Scientist: An arginine sits beside a lysine on a positively charged loop of our target, a lipocalin-like domain-containing protein from Pedobacter. The binder is an antibody Fv, numbered sequentially along each chain.

Target: MAFVALLFIACNGISQNNITGTYVNHASSEFSVADDTLIVEHDKDHNYLIHRTTKFQVIDEAGKKGRPQHETEEWKAVFDEGSQSMTENRKGRIISFDLTKGILTLENSTYQRIN

Starting design: VH: QVQLVQSGAEVKKPGSSVKVSCKASGGTFRNYVYSWVRQAPGQGLEWMGGIIPLTGIANYAQKFQGRVTITADESTSTAYMELSSLRSEDTAVYYCARGERGYLYFEFWGQGTLVTVSS VL: DIVMTQSPDSLAVSLGERATINCKSSQSLFDLDDFAHALAWYQQKPGQPPKLLIYWASTRASGVPDRFSGSGSGTDFTLTISSLQAEDVAVYYCQQHLELPATFGQGTKVEIK

The two are predicted to dock like this:
């Protein structure tokens, strides 16, 4: 009885459109290697908070990786019902979601949902 | 090929409003960012805000929040900037500028619109 | 807001000589999306709108002559005109394009000596 009741609560939460969660991207190029994490959290009404952590190493002209570094950013974003997207406040970039594939797209960069 | 054509010069009294237009050609209007940058006489450049016509969402510099309204009309490929409660220090040339979405540098500029605020 | 400070305020350079303009930002302009410094340079001639010369600190915009080059990192940036031409007489502005609001330096006027 208690186990079945908990499953019903969890299933009801899962059945809603839910864009909150943790989204990750790994990218590498001739000039850098980076692991980028976006944690999307609902605030109030159409407002969201996005917590970014970027862990990276810059690659110099000789191909040598620099020291590991990390930076954090905090974004506010407003979800727009008409466009079904968010605009974040730091650069005005458009964020969209594909809930079927578990993908967040920040302009042209894709992040995979892990939770 | 890309062209931004702005409305003509205006003379305004303190306390009134001005609305400047910026008609765009070249490319697909809705896909870019249209920003407004002003330059007071003998002064530098000041970003006021911008809009993405695709979403209709505008962003404003805090200094102008509450006094500036930026809009876009896709049917005419025209961006607008309205500045209210005008003061003499709002006398400036107002430029519209186009950039790519997600990037805050401006490759294309309108010719500028002189707005003079005097009593 | 990121404050941009240029030096000098004005500069007189002989034709064919090198002109150097410095720009300093109040914080690092290193961009975590493009892994480059978000610094642009504009040229403005009297009665004209600004014209983009350089973005990402060192990338020349389309149609900009090779004599214009940008360099620098972190908070310190330089625009160099390797051989000044008569048509280069203008005011030059740096601009950070890292985050909203976009902010500009106060400008550097370049004249022929």
């Amino acid at each position: 009885m208690a186990f079945v009741a908990l499953l019903f609560i969890a299933c009801n939460g899962i059945s809603q459109n839910n864009i909150t969660g943790t989204y990750v991207n790994h990218a590498s190029s001739e000039f850098s290697v980076a692991d980028d994490t976006l944690i999307v959290e609902h605030d109030k009404d159409h407002n969201y908070l996005i917590h970014r952590t970027t862990k990276f190493q810059v690659i110099d002209e000789a191909g040598k990786k620099g020291r590991p570094q990390h930076e954090t950013e905090e974004w506010k974003a407003v979800f727009d019902e008409g466009s079904q997207s968010m605009t974040e406040n730091r650069k005005g970039r458009i964020i969209s979601f594909d809930l079927t594939k578990g993908i967040l797209t920040l302009e042209n960069s894709t992040y995979q949902r892990i939770n | 090929q890309v062209q931004l054509v702005q409305s003509g010069a205006e003379v305004k009294k303190p306390g009134s409003s001005v609305k400047v237009s910026c008609k765009a050609s070249g490319g697909t209007f809705r896909n870019y960012v249209y920003s407004w940058v002003r330059q007071a006489p003998g002064q530098g450049l000041e970003w006021m805000g911008g809009i993405i016509p695709l979403t209709g969402i505008a962003n404003y510099a805090q200094k102008f929040q509450g006094r500036v309204t930026i809009t876009a009309d896709e049917s005419t490929s025209t961006a607008y900037m309205e500045l209210s409660s005008l003061r003499s220090e709002d006398t400036a040339v107002y430029y519209c500028a186009r950039g790519e979405r997600g990037y805050l540098y401006f490759e294309f500029w309108g010719q500028g619109t002189l707005v003079t605020v005097s009593s | 807001d990121i404050v941009m400070t240029q030096s000098p305020d004005s500069l007189a350079v002989s034709l064919g000589e090198r002109a150097t303009i410095n720009c300093k930002s109040s914080q690092s302009l290193f961009d975590l999306d493009d892994f480059a410094h978000a610094l642009a340079w504009y040229q403005q001639k009297p009665g004209q709108p600004p014209k983009l010369l350089i973005y990402w600190a060192s990338t020349r915009a389309s149609g900009v002559p090779d004599r214009f080059s940008g360099s620098g990192s972190g908070t310190d940036f330089t625009l160099t005109i390797s051989s000044l031409q008569a048509e280069d007489v203008a005011v030059y502005y740096c601009q950070q394009h890292l985050e909203l609001p976009a902010t500009f330096g106060q400008g550097t006027k370049v004249e022929i000596k």

Colleague: That is target Arg90, next to Lys91, and the light chain meets both. The heavy chain rests against target Ile94 and Thr87 on nearby strands. All structures and outcomes here come from computation, not experiment.

Scientist: What does heavy-chain isoleucine 52 to threonine do?

Colleague: It ranks higher and becomes the current lead. This CDR-H2 position keeps touching target Ile94. Heavy-chain Leu54 now joins it there, Thr55 hydrogen-bonds to target Thr87, and Ile57 reaches target Val78. A smaller side chain, still beta-branched, may let the loop settle against the strands.

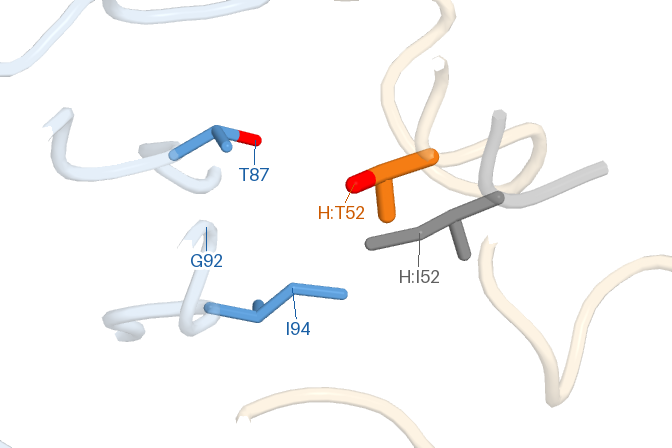
Heavy-chain isoleucine 52 (gray) to threonine (orange), with target Thr87, Gly92 and Ile94 (blue). Dashes in these pictures mark polar contacts in a single prediction; the description keeps to bonds found in a majority of the models.

Scientist: And heavy-chain isoleucine 57 to threonine?

Colleague: Computed binding holds level, so the lead stays. The threonine gives up packing against target Val78 and hydrogen-bonds to target Thr87, while heavy-chain Thr55 loses its own bond there. It looks like an even trade.

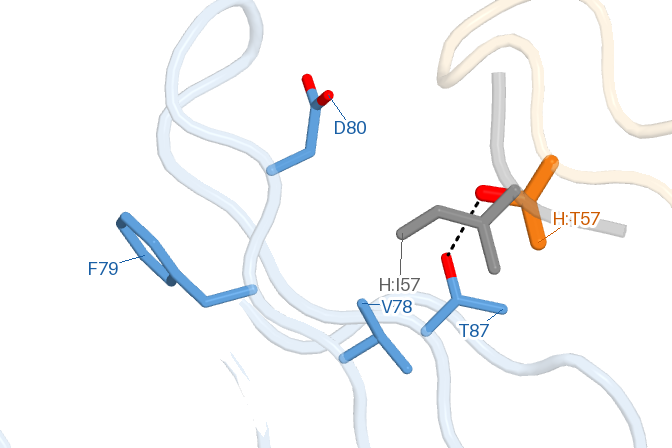
Heavy-chain isoleucine 57 to threonine, with target Val78, Asp80 and Thr87.

Scientist: How about heavy-chain leucine 54 to phenylalanine with light-chain leucine 32 to glutamine?

Colleague: The pair ranks about the same and is not kept. The phenylalanine retains target Ile94 and adds Ser83. In CDR-L1, the glutamine swaps nonpolar contact with target Phe56 for hydrogen bonds to Thr54 and Glu73, and light-chain Phe35 also leaves Phe56. Gains and losses may cancel.

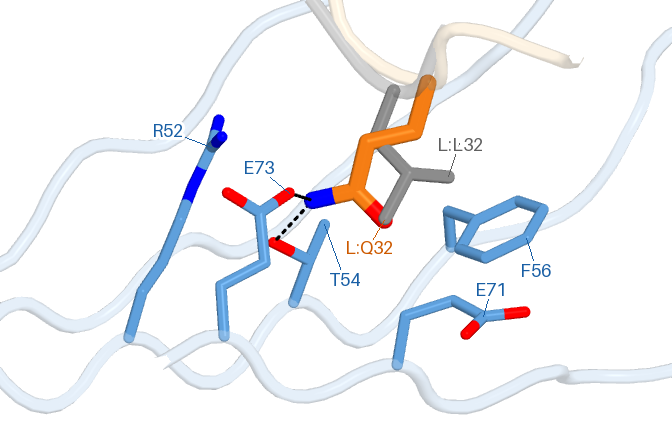
Light-chain leucine 32 to glutamine, with target Thr54, Phe56, Glu71 and Glu73.

Scientist: What about heavy-chain arginine 101 to lysine with light-chain aspartate 31 to leucine?

Colleague: Predicted affinity is far lower, and the lead stands. The arginine, in CDR-H3, lies against target Ile94 and pairs with Glu107, while the aspartate pairs with target Lys91. Leucine cannot form that salt bridge, but the variant has no reliable modelled pose, and either substitution could be responsible.

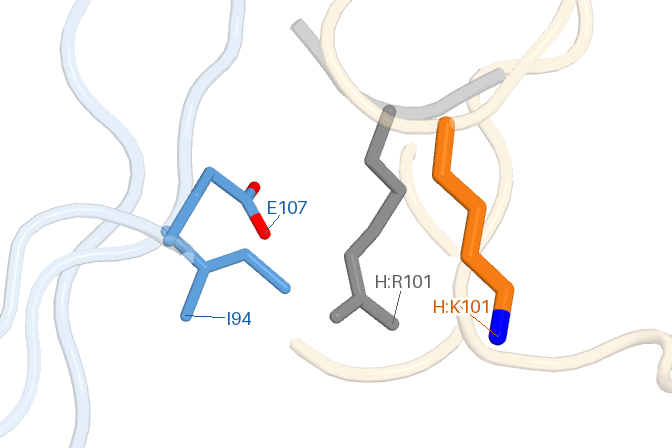
Heavy-chain arginine 101 to lysine, laid onto the earlier pose, with target Ile94 and Glu107.

Scientist: And light-chain phenylalanine 35 to tyrosine?

Colleague: Predicted affinity is essentially unchanged, and phenylalanine stays. Both rings sit against target Ser32 and Phe56, and the added hydroxyl finds no evident partner.

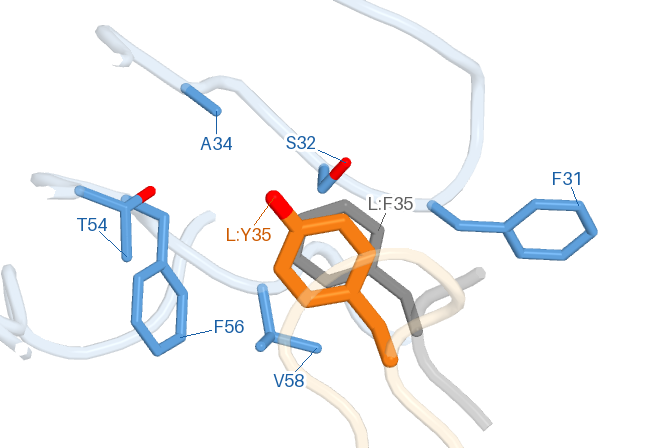
Light-chain phenylalanine 35 to tyrosine, with target Phe31, Ser32 and Phe56.

Scientist: Suppose we combine heavy-chain glycine 102 to aspartate with light-chain phenylalanine 35 to alanine?

Colleague: That ranks far lower and is dropped. The glycine grazes target Lys91, Gly92, Arg93 and Glu107, so a side chain may crowd them, and alanine removes the ring from target Phe56. With the resulting pose uncertain, both explanations are tentative.

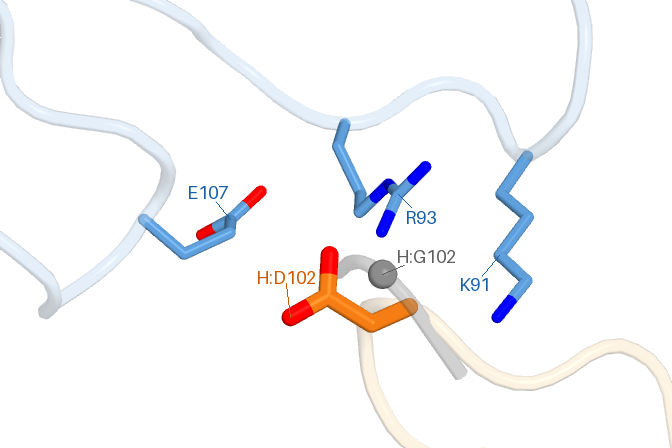
Heavy-chain glycine 102 to aspartate, with target Lys91, Arg93 and Glu107.

Scientist: What follows from heavy-chain threonine 52 to glutamate with light-chain glutamate 99 to glycine?

Colleague: Computed binding goes down sharply, so neither is kept. The new glutamate loses target Ile94, a hydrophobic partner ill suited to a charge. In CDR-L3, glycine gives up the salt bridge to target Arg90. The pose moves, and heavy-chain Thr55 loses its bond to target Thr87. Either change could drive this.

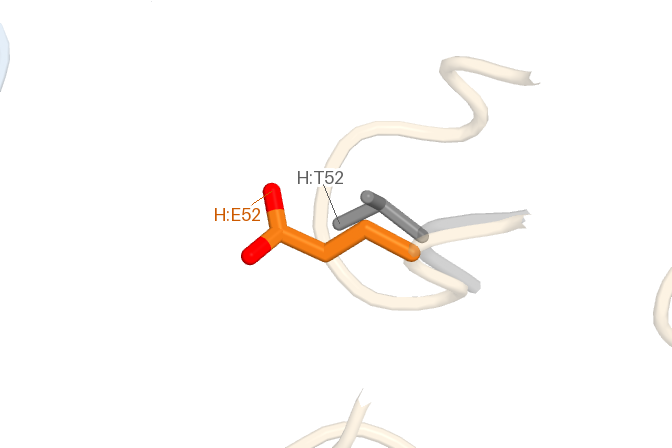
Heavy-chain threonine 52 to glutamate, with the old binder laid onto the new pose and no target residue near enough to draw.

Scientist: And heavy-chain threonine 55 to leucine with light-chain glutamate 99 to aspartate?

Colleague: They are predicted to weaken binding greatly, leaving the lead in place. Aspartate preserves the salt bridge to target Arg90. Leucine still touches target Ile94 but has no hydroxyl for Thr87, and heavy-chain Leu54 and Ile57 lose contacts. That points toward the leucine without isolating it.

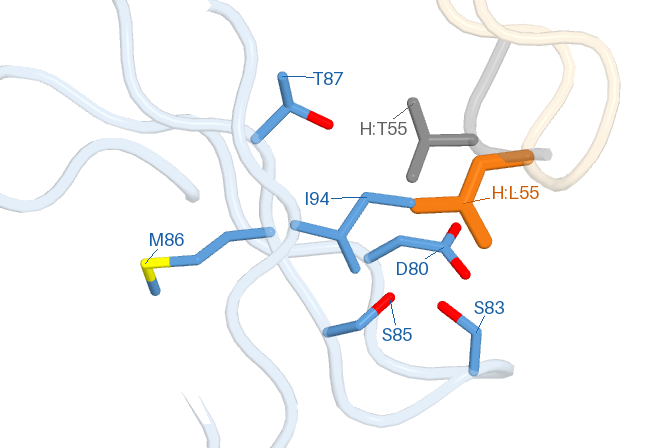
Heavy-chain threonine 55 to leucine, with target Ser85, Thr87 and Ile94.

Scientist: How does heavy-chain arginine 101 to proline fare with light-chain leucine 98 to glutamate?

Colleague: Predicted affinity is higher, and this becomes the current lead. Proline keeps the contact with target Ile94, giving up the salt bridge to Glu107, and may stiffen CDR-H3. Where leucine only brushes target Arg90 and Lys91, glutamate pairs with both, though light-chain Asp33 releases Lys91. The credit cannot be divided.

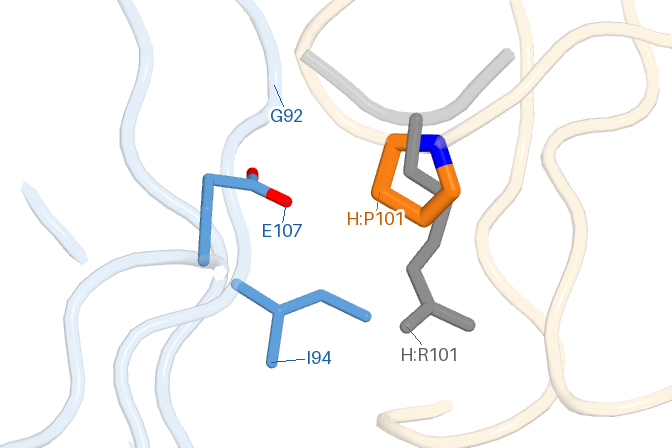
Heavy-chain arginine 101 to proline, with target Gly92, Ile94 and Glu107.

Scientist: What about heavy-chain threonine 52 to asparagine?

Colleague: It ranks lower, so threonine stays. Asparagine scarcely reaches target Ile94, the pose changes, and heavy-chain Leu54 and Thr55 lose their holds on target Ile94 and Thr87, respectively. Small size alone seems insufficient; threonine's branched shape and methyl group probably matter.

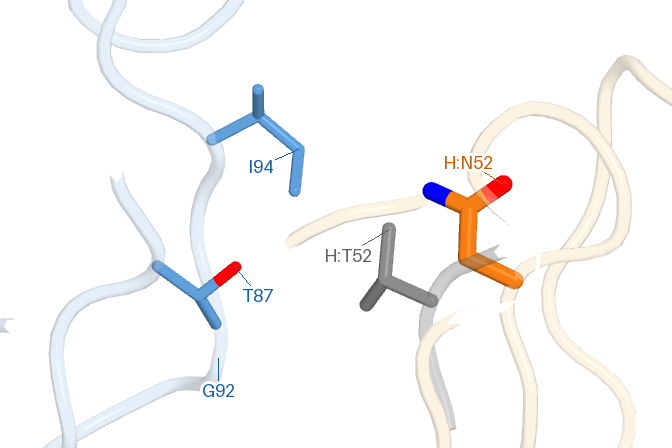
Heavy-chain threonine 52 to asparagine, with target Thr87, Gly92 and Ile94.

Scientist: And heavy-chain proline 101 to methionine?

Colleague: Computed binding goes down a long way, and proline remains. Methionine leaves target Ile94 and merely skims Glu107, while several CDR-H2 contacts disappear. Being hydrophobic is apparently not enough if the side chain misses Ile94.

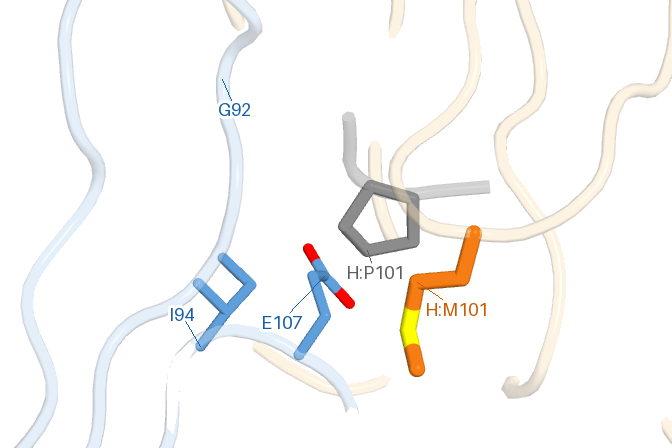
Heavy-chain proline 101 to methionine, with target Gly92, Ile94 and Glu107.

Scientist: What of heavy-chain valine 33 to alanine with heavy-chain proline 101 to aspartate?

Colleague: This variant ranks far lower and is set aside. Position 33, in CDR-H1, has no consistent target contact either way. Aspartate loses target Ile94 and may be repelled by Glu107, although the alanine could also disturb the loops from within.

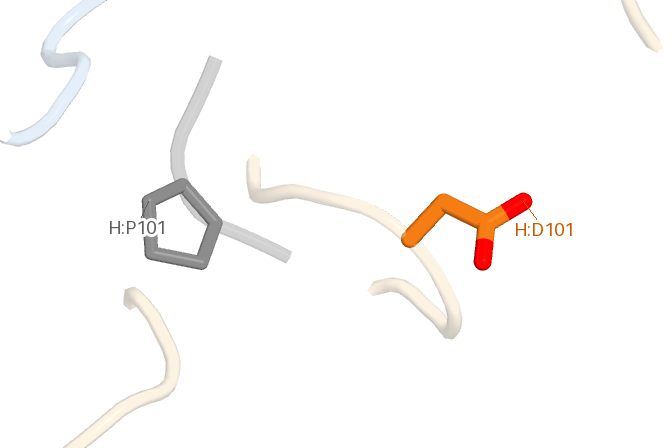
Heavy-chain proline 101 to aspartate, with the old binder laid onto the new pose and no target residue near enough to draw.

Scientist: And light-chain leucine 100 to valine?

Colleague: It is predicted to weaken binding severely, so leucine stays. Both touch target Arg90 and Lys91 and share a backbone hydrogen bond with Arg90, so local contacts do not explain it. Farther away, heavy-chain Leu54 loses target Ile94 and Thr55 loses its bond to target Thr87. Perhaps the shorter side chain alters how the Fv sits.

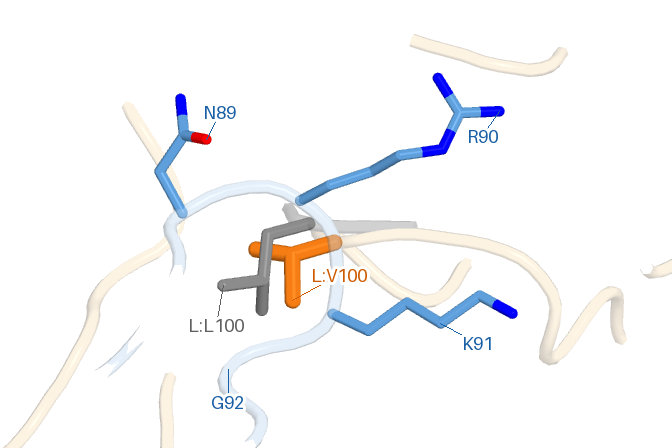
Light-chain leucine 100 to valine, with target Asn89, Arg90, Lys91 and Gly92.

Scientist: What happens with heavy-chain isoleucine 57 to threonine plus heavy-chain tyrosine 103 to lysine?

Colleague: Computed binding goes up, making this the current lead. Threonine keeps target Thr87 and loses Val78. The tyrosine has no stable contact, whereas lysine just approaches the oppositely charged target Glu107. Heavy-chain Gly102 gains a backbone hydrogen bond with target Gly92, and heavy-chain Thr55 reaches target Met86. The threonine alone makes little difference in an earlier lead, which hints at the lysine or the combination.

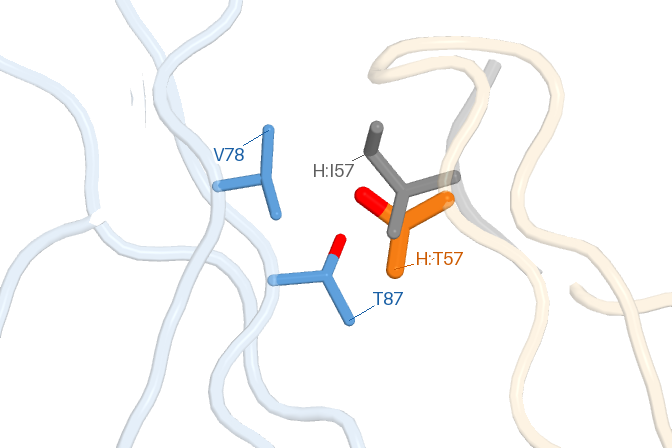
Heavy-chain isoleucine 57 to threonine, with target Val78 and Thr87.

Scientist: Which design is best overall?

Colleague: That one, which ranks far higher than the start and has a confidently predicted interface. It carries heavy-chain Thr52, Thr57, Pro101 and Lys103, plus light-chain Glu98.

Its sequence: VH: QVQLVQSGAEVKKPGSSVKVSCKASGGTFRNYVYSWVRQAPGQGLEWMGGITPLTGTANYAQKFQGRVTITADESTSTAYMELSSLRSEDTAVYYCARGEPGKLYFEFWGQGTLVTVSS VL: DIVMTQSPDSLAVSLGERATINCKSSQSLFDLDDFAHALAWYQQKPGQPPKLLIYWASTRASGVPDRFSGSGSGTDFTLTISSLQAEDVAVYYCQQHEELPATFGQGTKVEIK

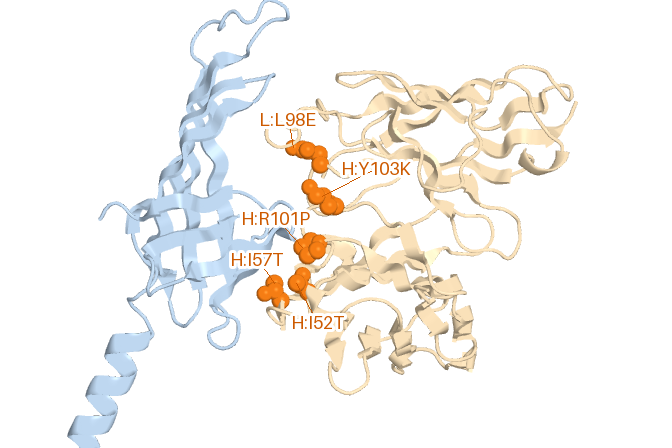
The final complex, with the target pale blue, the binder pale orange and side chains that differ from the start as orange spheres.

Scientist: So what does this target want from a binder?

Colleague: The predictions favor compact packing around target Ile94 from heavy-chain Thr52, Leu54 and Pro101, a hydroxyl at heavy-chain 55 for target Thr87, and glycine at heavy-chain 102 against target Gly92. They favor acids at light-chain 31, 33, 98 and 99 facing target Arg52, Arg90, Lys91 and Arg93, with leucine at light-chain 100. Either phenylalanine or tyrosine serves at light-chain 35.

They disfavor asparagine at heavy-chain 52, methionine at heavy-chain 101 and valine at light-chain 100. On evidence from paired substitutions only, they also argue against acids near target Ile94, removing the light-chain acids, or losing the hydroxyl that meets target Thr87.